# Designing a minibinder against an ANTAR domain-containing protein

The target is an ANTAR domain-containing protein from Candidatus Scatomorpha.

Target sequence: MLVEEIRLVNRAKLILIKMRGMSEGEAHRFIVRSAMDRCVRKRAVAQEIIDYHEKYEEKRGSTRNAEGNSHRP

Starting binder sequence: SKEEEELVKALRLLMMIAVASSDSSASIKAIIREMRDFAPGVSDKDLKRIEKKIKKEIKKQKKKGKSFKELLKHFKKFAKKIVKELEELEANN

Every structure and binding outcome here is computed, and none has been measured.

## 1. A20S/A26K

Should the binder swaps A20S/A26K go into affinity maturation? Yes; they are predicted to boost binding, and this mutant becomes the running best.

In the binder's second helix, A26 touches only target R20. Lysine reaches further, lying along target M19 and R20 and hydrogen-bonding to the K18 backbone. Binder S20, in the first helix, keeps alanine's contact with target F30, while binder F68 loses a backbone hydrogen bond to target D37. Lysine's reach may explain the gain, but neither swap is tested alone.

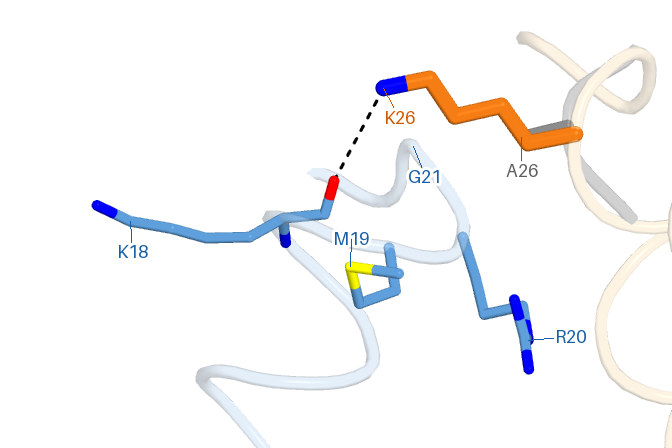
A26K beside target K18, M19, R20 and G21, with the old side chain gray, the new one orange and target residues blue. Each close-up shows one of several predicted models, with close polar atoms joined by dashes; the description keeps to bonds found in a majority of the models.

## 2. E34S

What does E34S do to binding strength? Predicted strength increases, and the swap joins the running best.

Binder E34, in the second helix, rests against target Y52, hydrogen-bonds to it and forms a salt bridge with target K59. Serine keeps only the hydrogen bond, and binder R33 loses touch with target Y56. The contacts do not explain the gain, though shedding a buried charge could help.

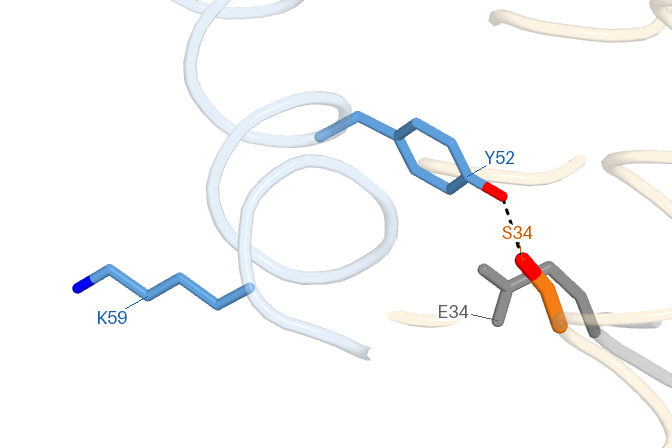
E34S with target Y52 and K59.

## 3. I17T

True or false: I17T strengthens binding. False; predicted binding gets much weaker.

Binder I17, in the first helix, nestles among target L16, R20, M22 and F30. With threonine, the binder cannot be placed reliably on the target. A shorter, polar side chain probably suits this largely greasy pocket poorly.

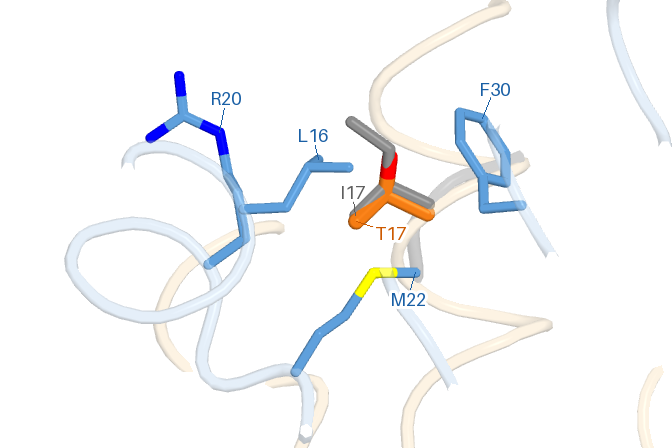
I17T laid onto the earlier design's pose, with target L16, R20, M22 and F30.

## 4. L13Y

Is the L13Y mutant a better binder than the running best? No; it is predicted to bind far worse.

Binder L13, also in the first helix, sits against target F30 and I49. Tyrosine makes no lasting contact, and target Y52 loses both its contact with binder L14 and its hydrogen bond with binder S34. The site seems to need a compact hydrophobic side chain, with the larger ring unsettling its neighbors.

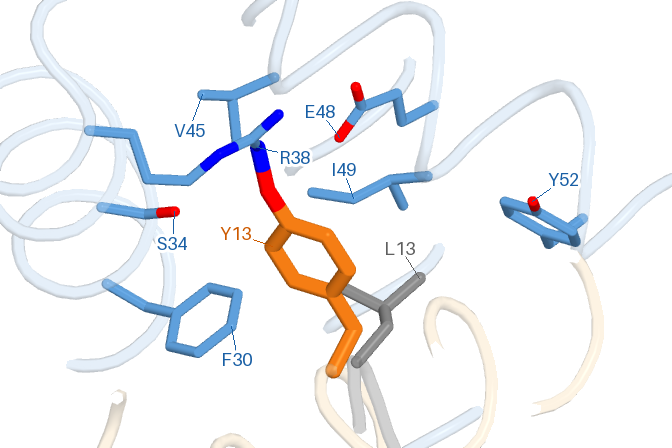
L13Y with target F30, E48, I49 and Y52 among the surrounding residues.

## 5. L13R

Should L13R go forward? No; it is expected to undermine binding severely.

Leucine's fit against target F30 and I49 gives way to a complex too uncertain to interpret. Arginine would bring a long, charged side chain to a nonpolar patch. Like tyrosine, it is bigger and more polar than leucine, and either property could be the trouble.

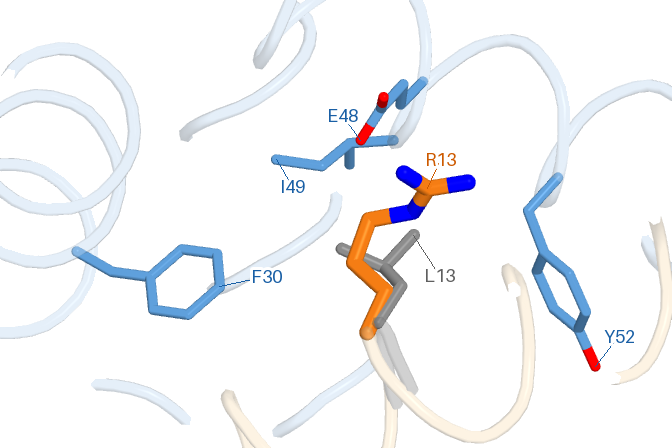
L13R laid onto the earlier design's pose, with target F30, E48, I49 and Y52.

## 6. S27E

How does S27E affect binding strength? Computed strength falls sharply.

Binder S27, in the second helix, only grazes target R20. Glutamate might seem a natural partner for that arginine, yet the mutant has no dependable binding arrangement. Perhaps the space is too tight for a longer, charged side chain.

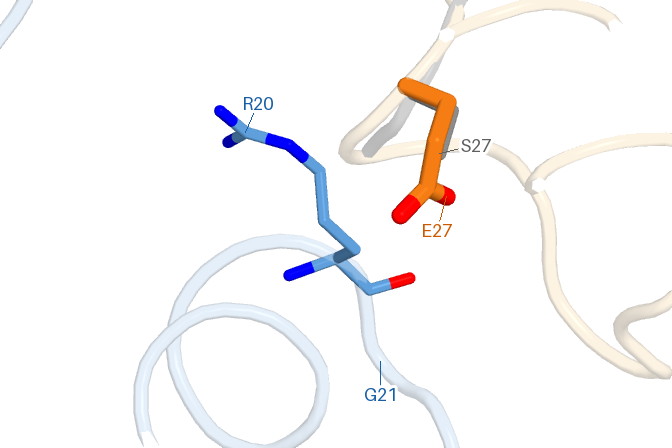
S27E laid onto the earlier design's pose, near target R20 and G21.

## 7. L72R

True or false: L72R strengthens binding. True; predicted binding improves, and the running best now carries A20S/A26K/E34S/L72R.

Binder L72, in the fourth helix, leans on target R38. Arginine keeps that contact while bringing two positive charges close together. Elsewhere, binder S20 parts from target F30, and binder S21 from target M22. These changes do not account for the gain, although arginines can stack their flat ends despite sharing a charge.

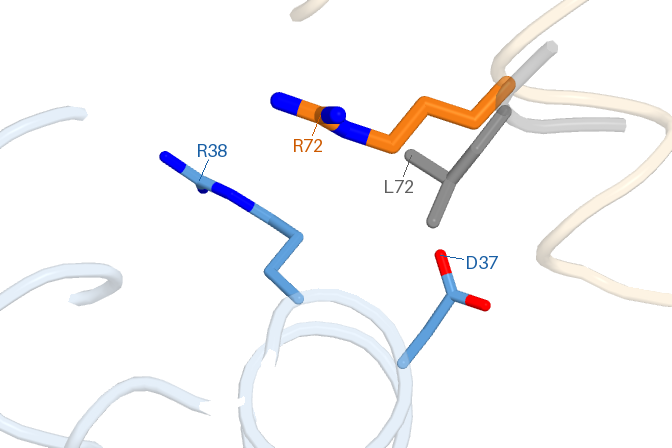
L72R with target D37 and R38.

## 8. E6N

The claim is that E6N binds better than the running best. Agree or disagree? Disagree; the prediction is far worse.

Binder E6, early in the first helix, forms a salt bridge with target K55. Asparagine is shorter and neutral, and no trustworthy pose emerges with it. The charge pair may help anchor this end of the helix.

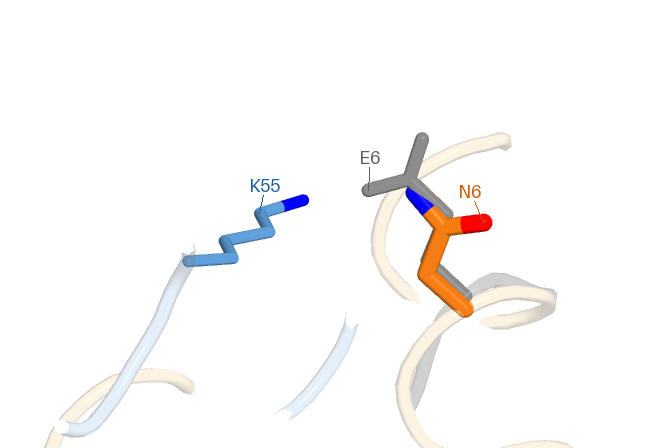
E6N laid onto the earlier design's pose, with target K55.

## 9. S27W/F68W

Does S27W/F68W belong in the maturation round? No; it is predicted to weaken binding greatly.

Binder W27 goes beyond serine's glancing contact, pressing on target L16 and R20 and hydrogen-bonding to the R20 backbone. Binder W68, in the fourth helix, touches target F30, R33, S34 and D37, just as phenylalanine does. However, binder L14 and I17 lose target R20, and binder A10 shifts from target Y52 to Y56. The added bulk may displace the first helix, though the blame cannot be assigned to either swap.

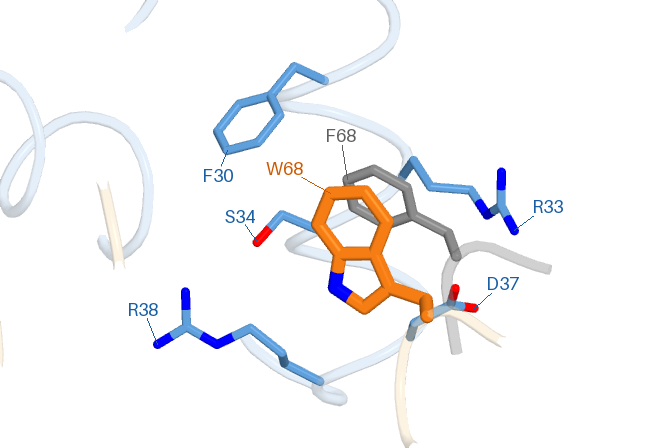
F68W with target F30, R33, S34, D37 and R38.

## 10. S27T

What is the impact of S27T on binding strength? Modelled strength is about the same, so the running best keeps serine.

Where serine brushes target R20, threonine settles against it and hydrogen-bonds to its backbone, without evident benefit. Set beside glutamate and tryptophan, this suggests that binder position 27 has room only for small side chains.

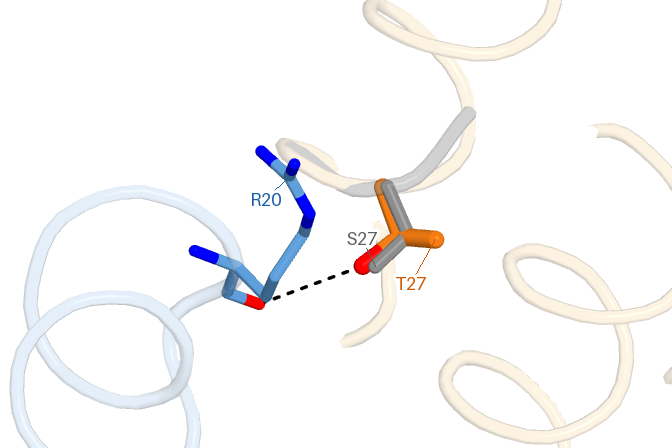
S27T with target R20.

## 11. S34L/K60R

True or false: S34L/K60R strengthens binding. False; predicted binding is essentially unchanged, and neither swap is kept.

Binder L34 trades serine's hydrogen bond to target Y52 for contact with target Y56. Binder A30 also loses its backbone hydrogen bond to Y52, while binder L13 gains contact with Y52 and binder A10 with Y56. Binder position 60, in the third helix, stays clear of the target with either residue. New nonpolar contacts may offset the lost hydrogen bonds.

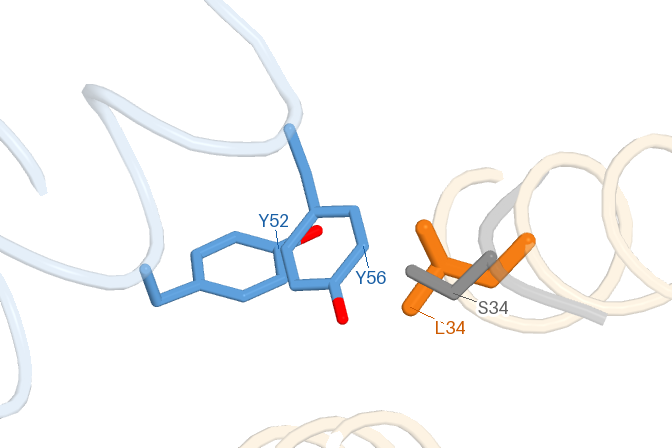
S34L with target Y52 and Y56.

## 12. I54V

Does the I54V mutant outdo the running best? No; the two are predicted to be about equal, and isoleucine stays.

Binder position 54 lies in the third helix, and neither residue there engages the target. Removing a methyl group away from the interface apparently matters little.

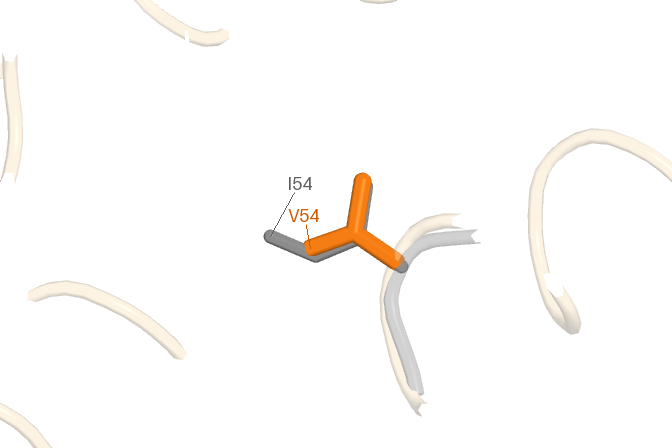
I54V, with no target residue close enough to draw.

## 13. S27T/D37L

Should S27T/D37L advance? No; it is expected to undermine binding.

Binder T27 again hydrogen-bonds to the backbone of target R20. Further along the second helix, binder D37 has a salt bridge with target R60, whereas leucine merely skims target Y56. Since S27T alone makes little difference, losing that charge pair is the likelier cause.

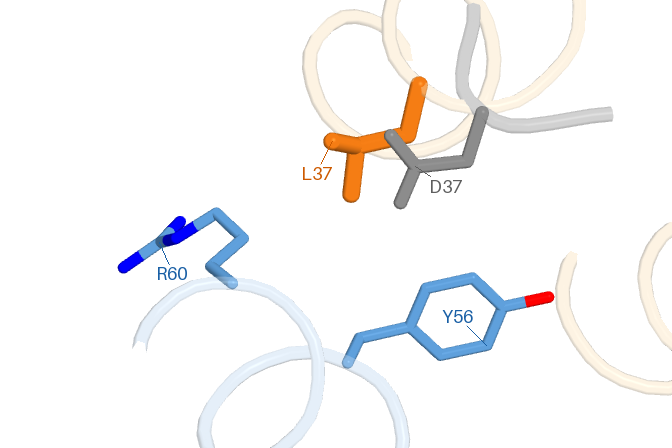
D37L with target Y56 and R60.

## 14. A30L

What happens to binding strength with A30L? The prediction drops steeply.

Binder A30, in the second helix, has a backbone hydrogen bond with target Y52. The mutant lacks it, with leucine touching target R20 and E57 instead, while binder S20 regains target F30. Mutant 11 loses the same bond at no net cost, so crowding by the larger side chain may matter more.

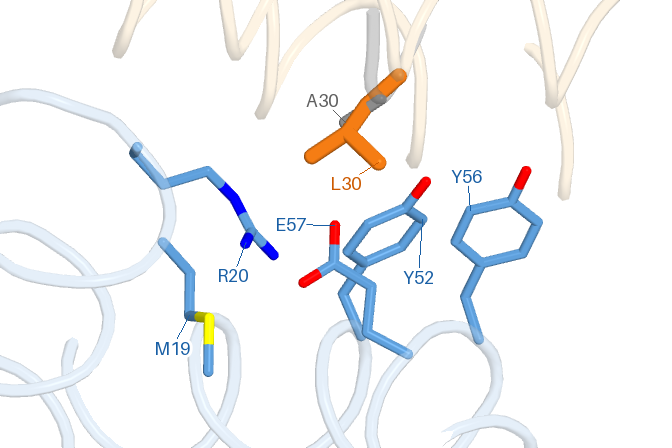
A30L with target M19, R20, Y52, Y56 and E57.

## 15. K26N/R72Q

True or false: K26N/R72Q strengthens binding. False; computed binding is much weaker.

Binder N26 still touches target R20 but lacks lysine's contact with M19 and its hydrogen bond to the K18 backbone. Binder Q72 stays against target R38 without arginine's charge, and binder S21 regains target M22. Both swaps shorten a side chain and remove a positive charge, so this mutant cannot separate their effects.

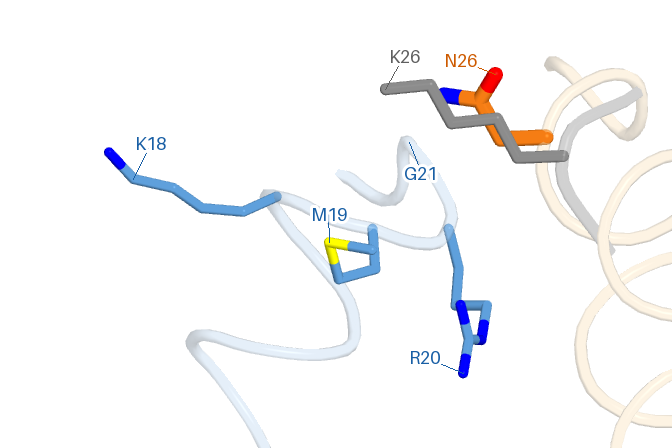
K26N with target K18, M19, R20 and G21.

## 16. A30Y

The claim is that A30Y beats the running best. Agree or disagree? Disagree; it is predicted to bind far worse.

Binder Y30 lies against target M19 and R20, and alanine's backbone hydrogen bond to target Y52 is gone. Binder S21 picks up target M22. As with leucine, the extra bulk probably keeps the second helix from seating closely.

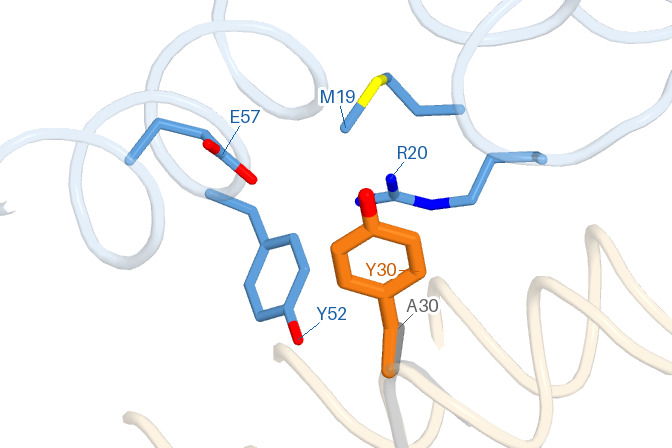
A30Y with target M19, R20, Y52 and E57.

## 17. S67Y

Should S67Y go into affinity maturation? It is optional; predicted binding is about the same, and the running best stays as it is.

Binder position 67 is in the loop before the fourth helix. Neither serine nor tyrosine holds a contact with the target, which is probably why the ring is tolerated.

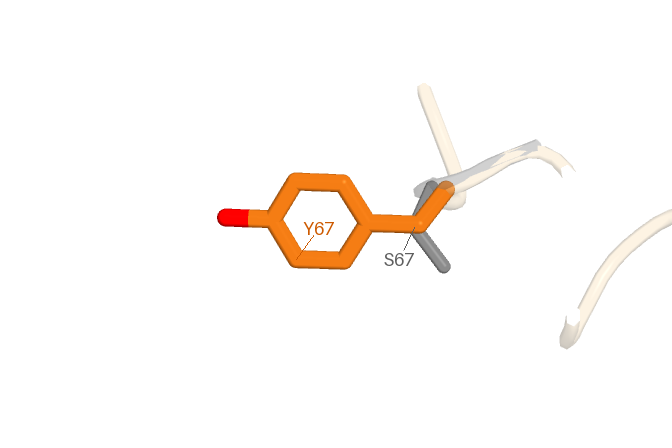
S67Y, with no target residue close enough to draw.

## 18. R72Q

What does R72Q alone do to binding strength? Predicted strength decreases greatly.

Binder R72 rests against target R38, while glutamine only brushes target S34, D37 and R38. Further away, binder L13 loses target E48, and binder K26 loses its hydrogen bond to the target K18 backbone. Leucine and arginine both hold R38, so firm contact there may steady the whole pose. This swap could by itself explain mutant 15, leaving the effect of K26N unknown.

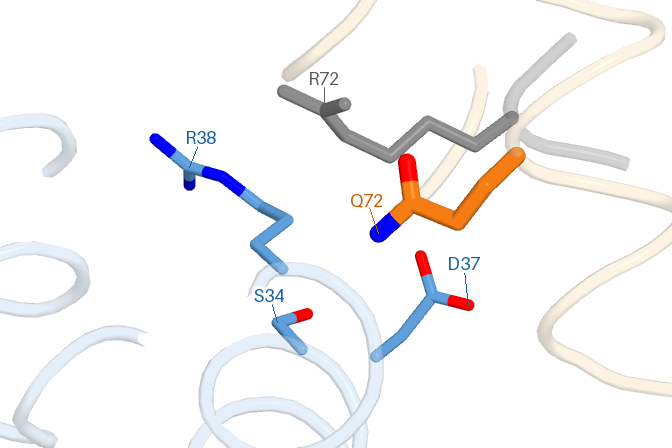
R72Q with target S34, D37 and R38.

## What this target wants

The best design overall is mutant 7, carrying A20S/A26K/E34S/L72R, with a confidently modelled interface and far better predicted binding than the start.

Final binder sequence: SKEEEELVKALRLLMMIAVSSSDSSKSIKAIIRSMRDFAPGVSDKDLKRIEKKIKKEIKKQKKKGKSFKELRKHFKKFAKKIVKELEELEANN

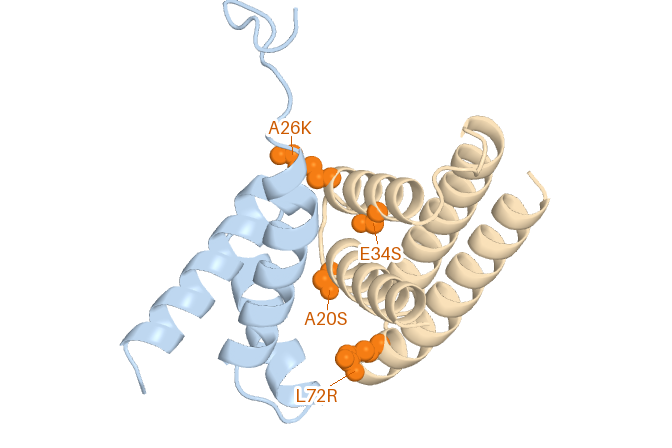
The final complex, with the target pale blue, the binder pale orange and side chains that differ from the start as orange spheres.

The predictions favor a compact hydrophobic center, with binder L13 against target F30 and I49, and binder I17 among target L16, R20, M22 and F30. Binder L14, M16 and F68 extend this surface, though none is varied alone. Around it, they favor acidic residues at binder positions 6 and 37, paired with target K55 and R60, and arginine over leucine or glutamine at binder position 72, against target R38.

In the binder's second helix, the predictions favor serine or threonine at 27, alanine at 30, and serine over glutamate at 34, where leucine also appears tolerated. Lysine at 26 reaches the target K18 backbone, but its benefit is seen only together with A20S.

They disfavor polar or oversized residues in the hydrophobic center, bulk at binder positions 27 and 30, and removal of the acids at 6 and 37. Swaps away from the interface, such as I54V and S67Y, offer no predicted gain.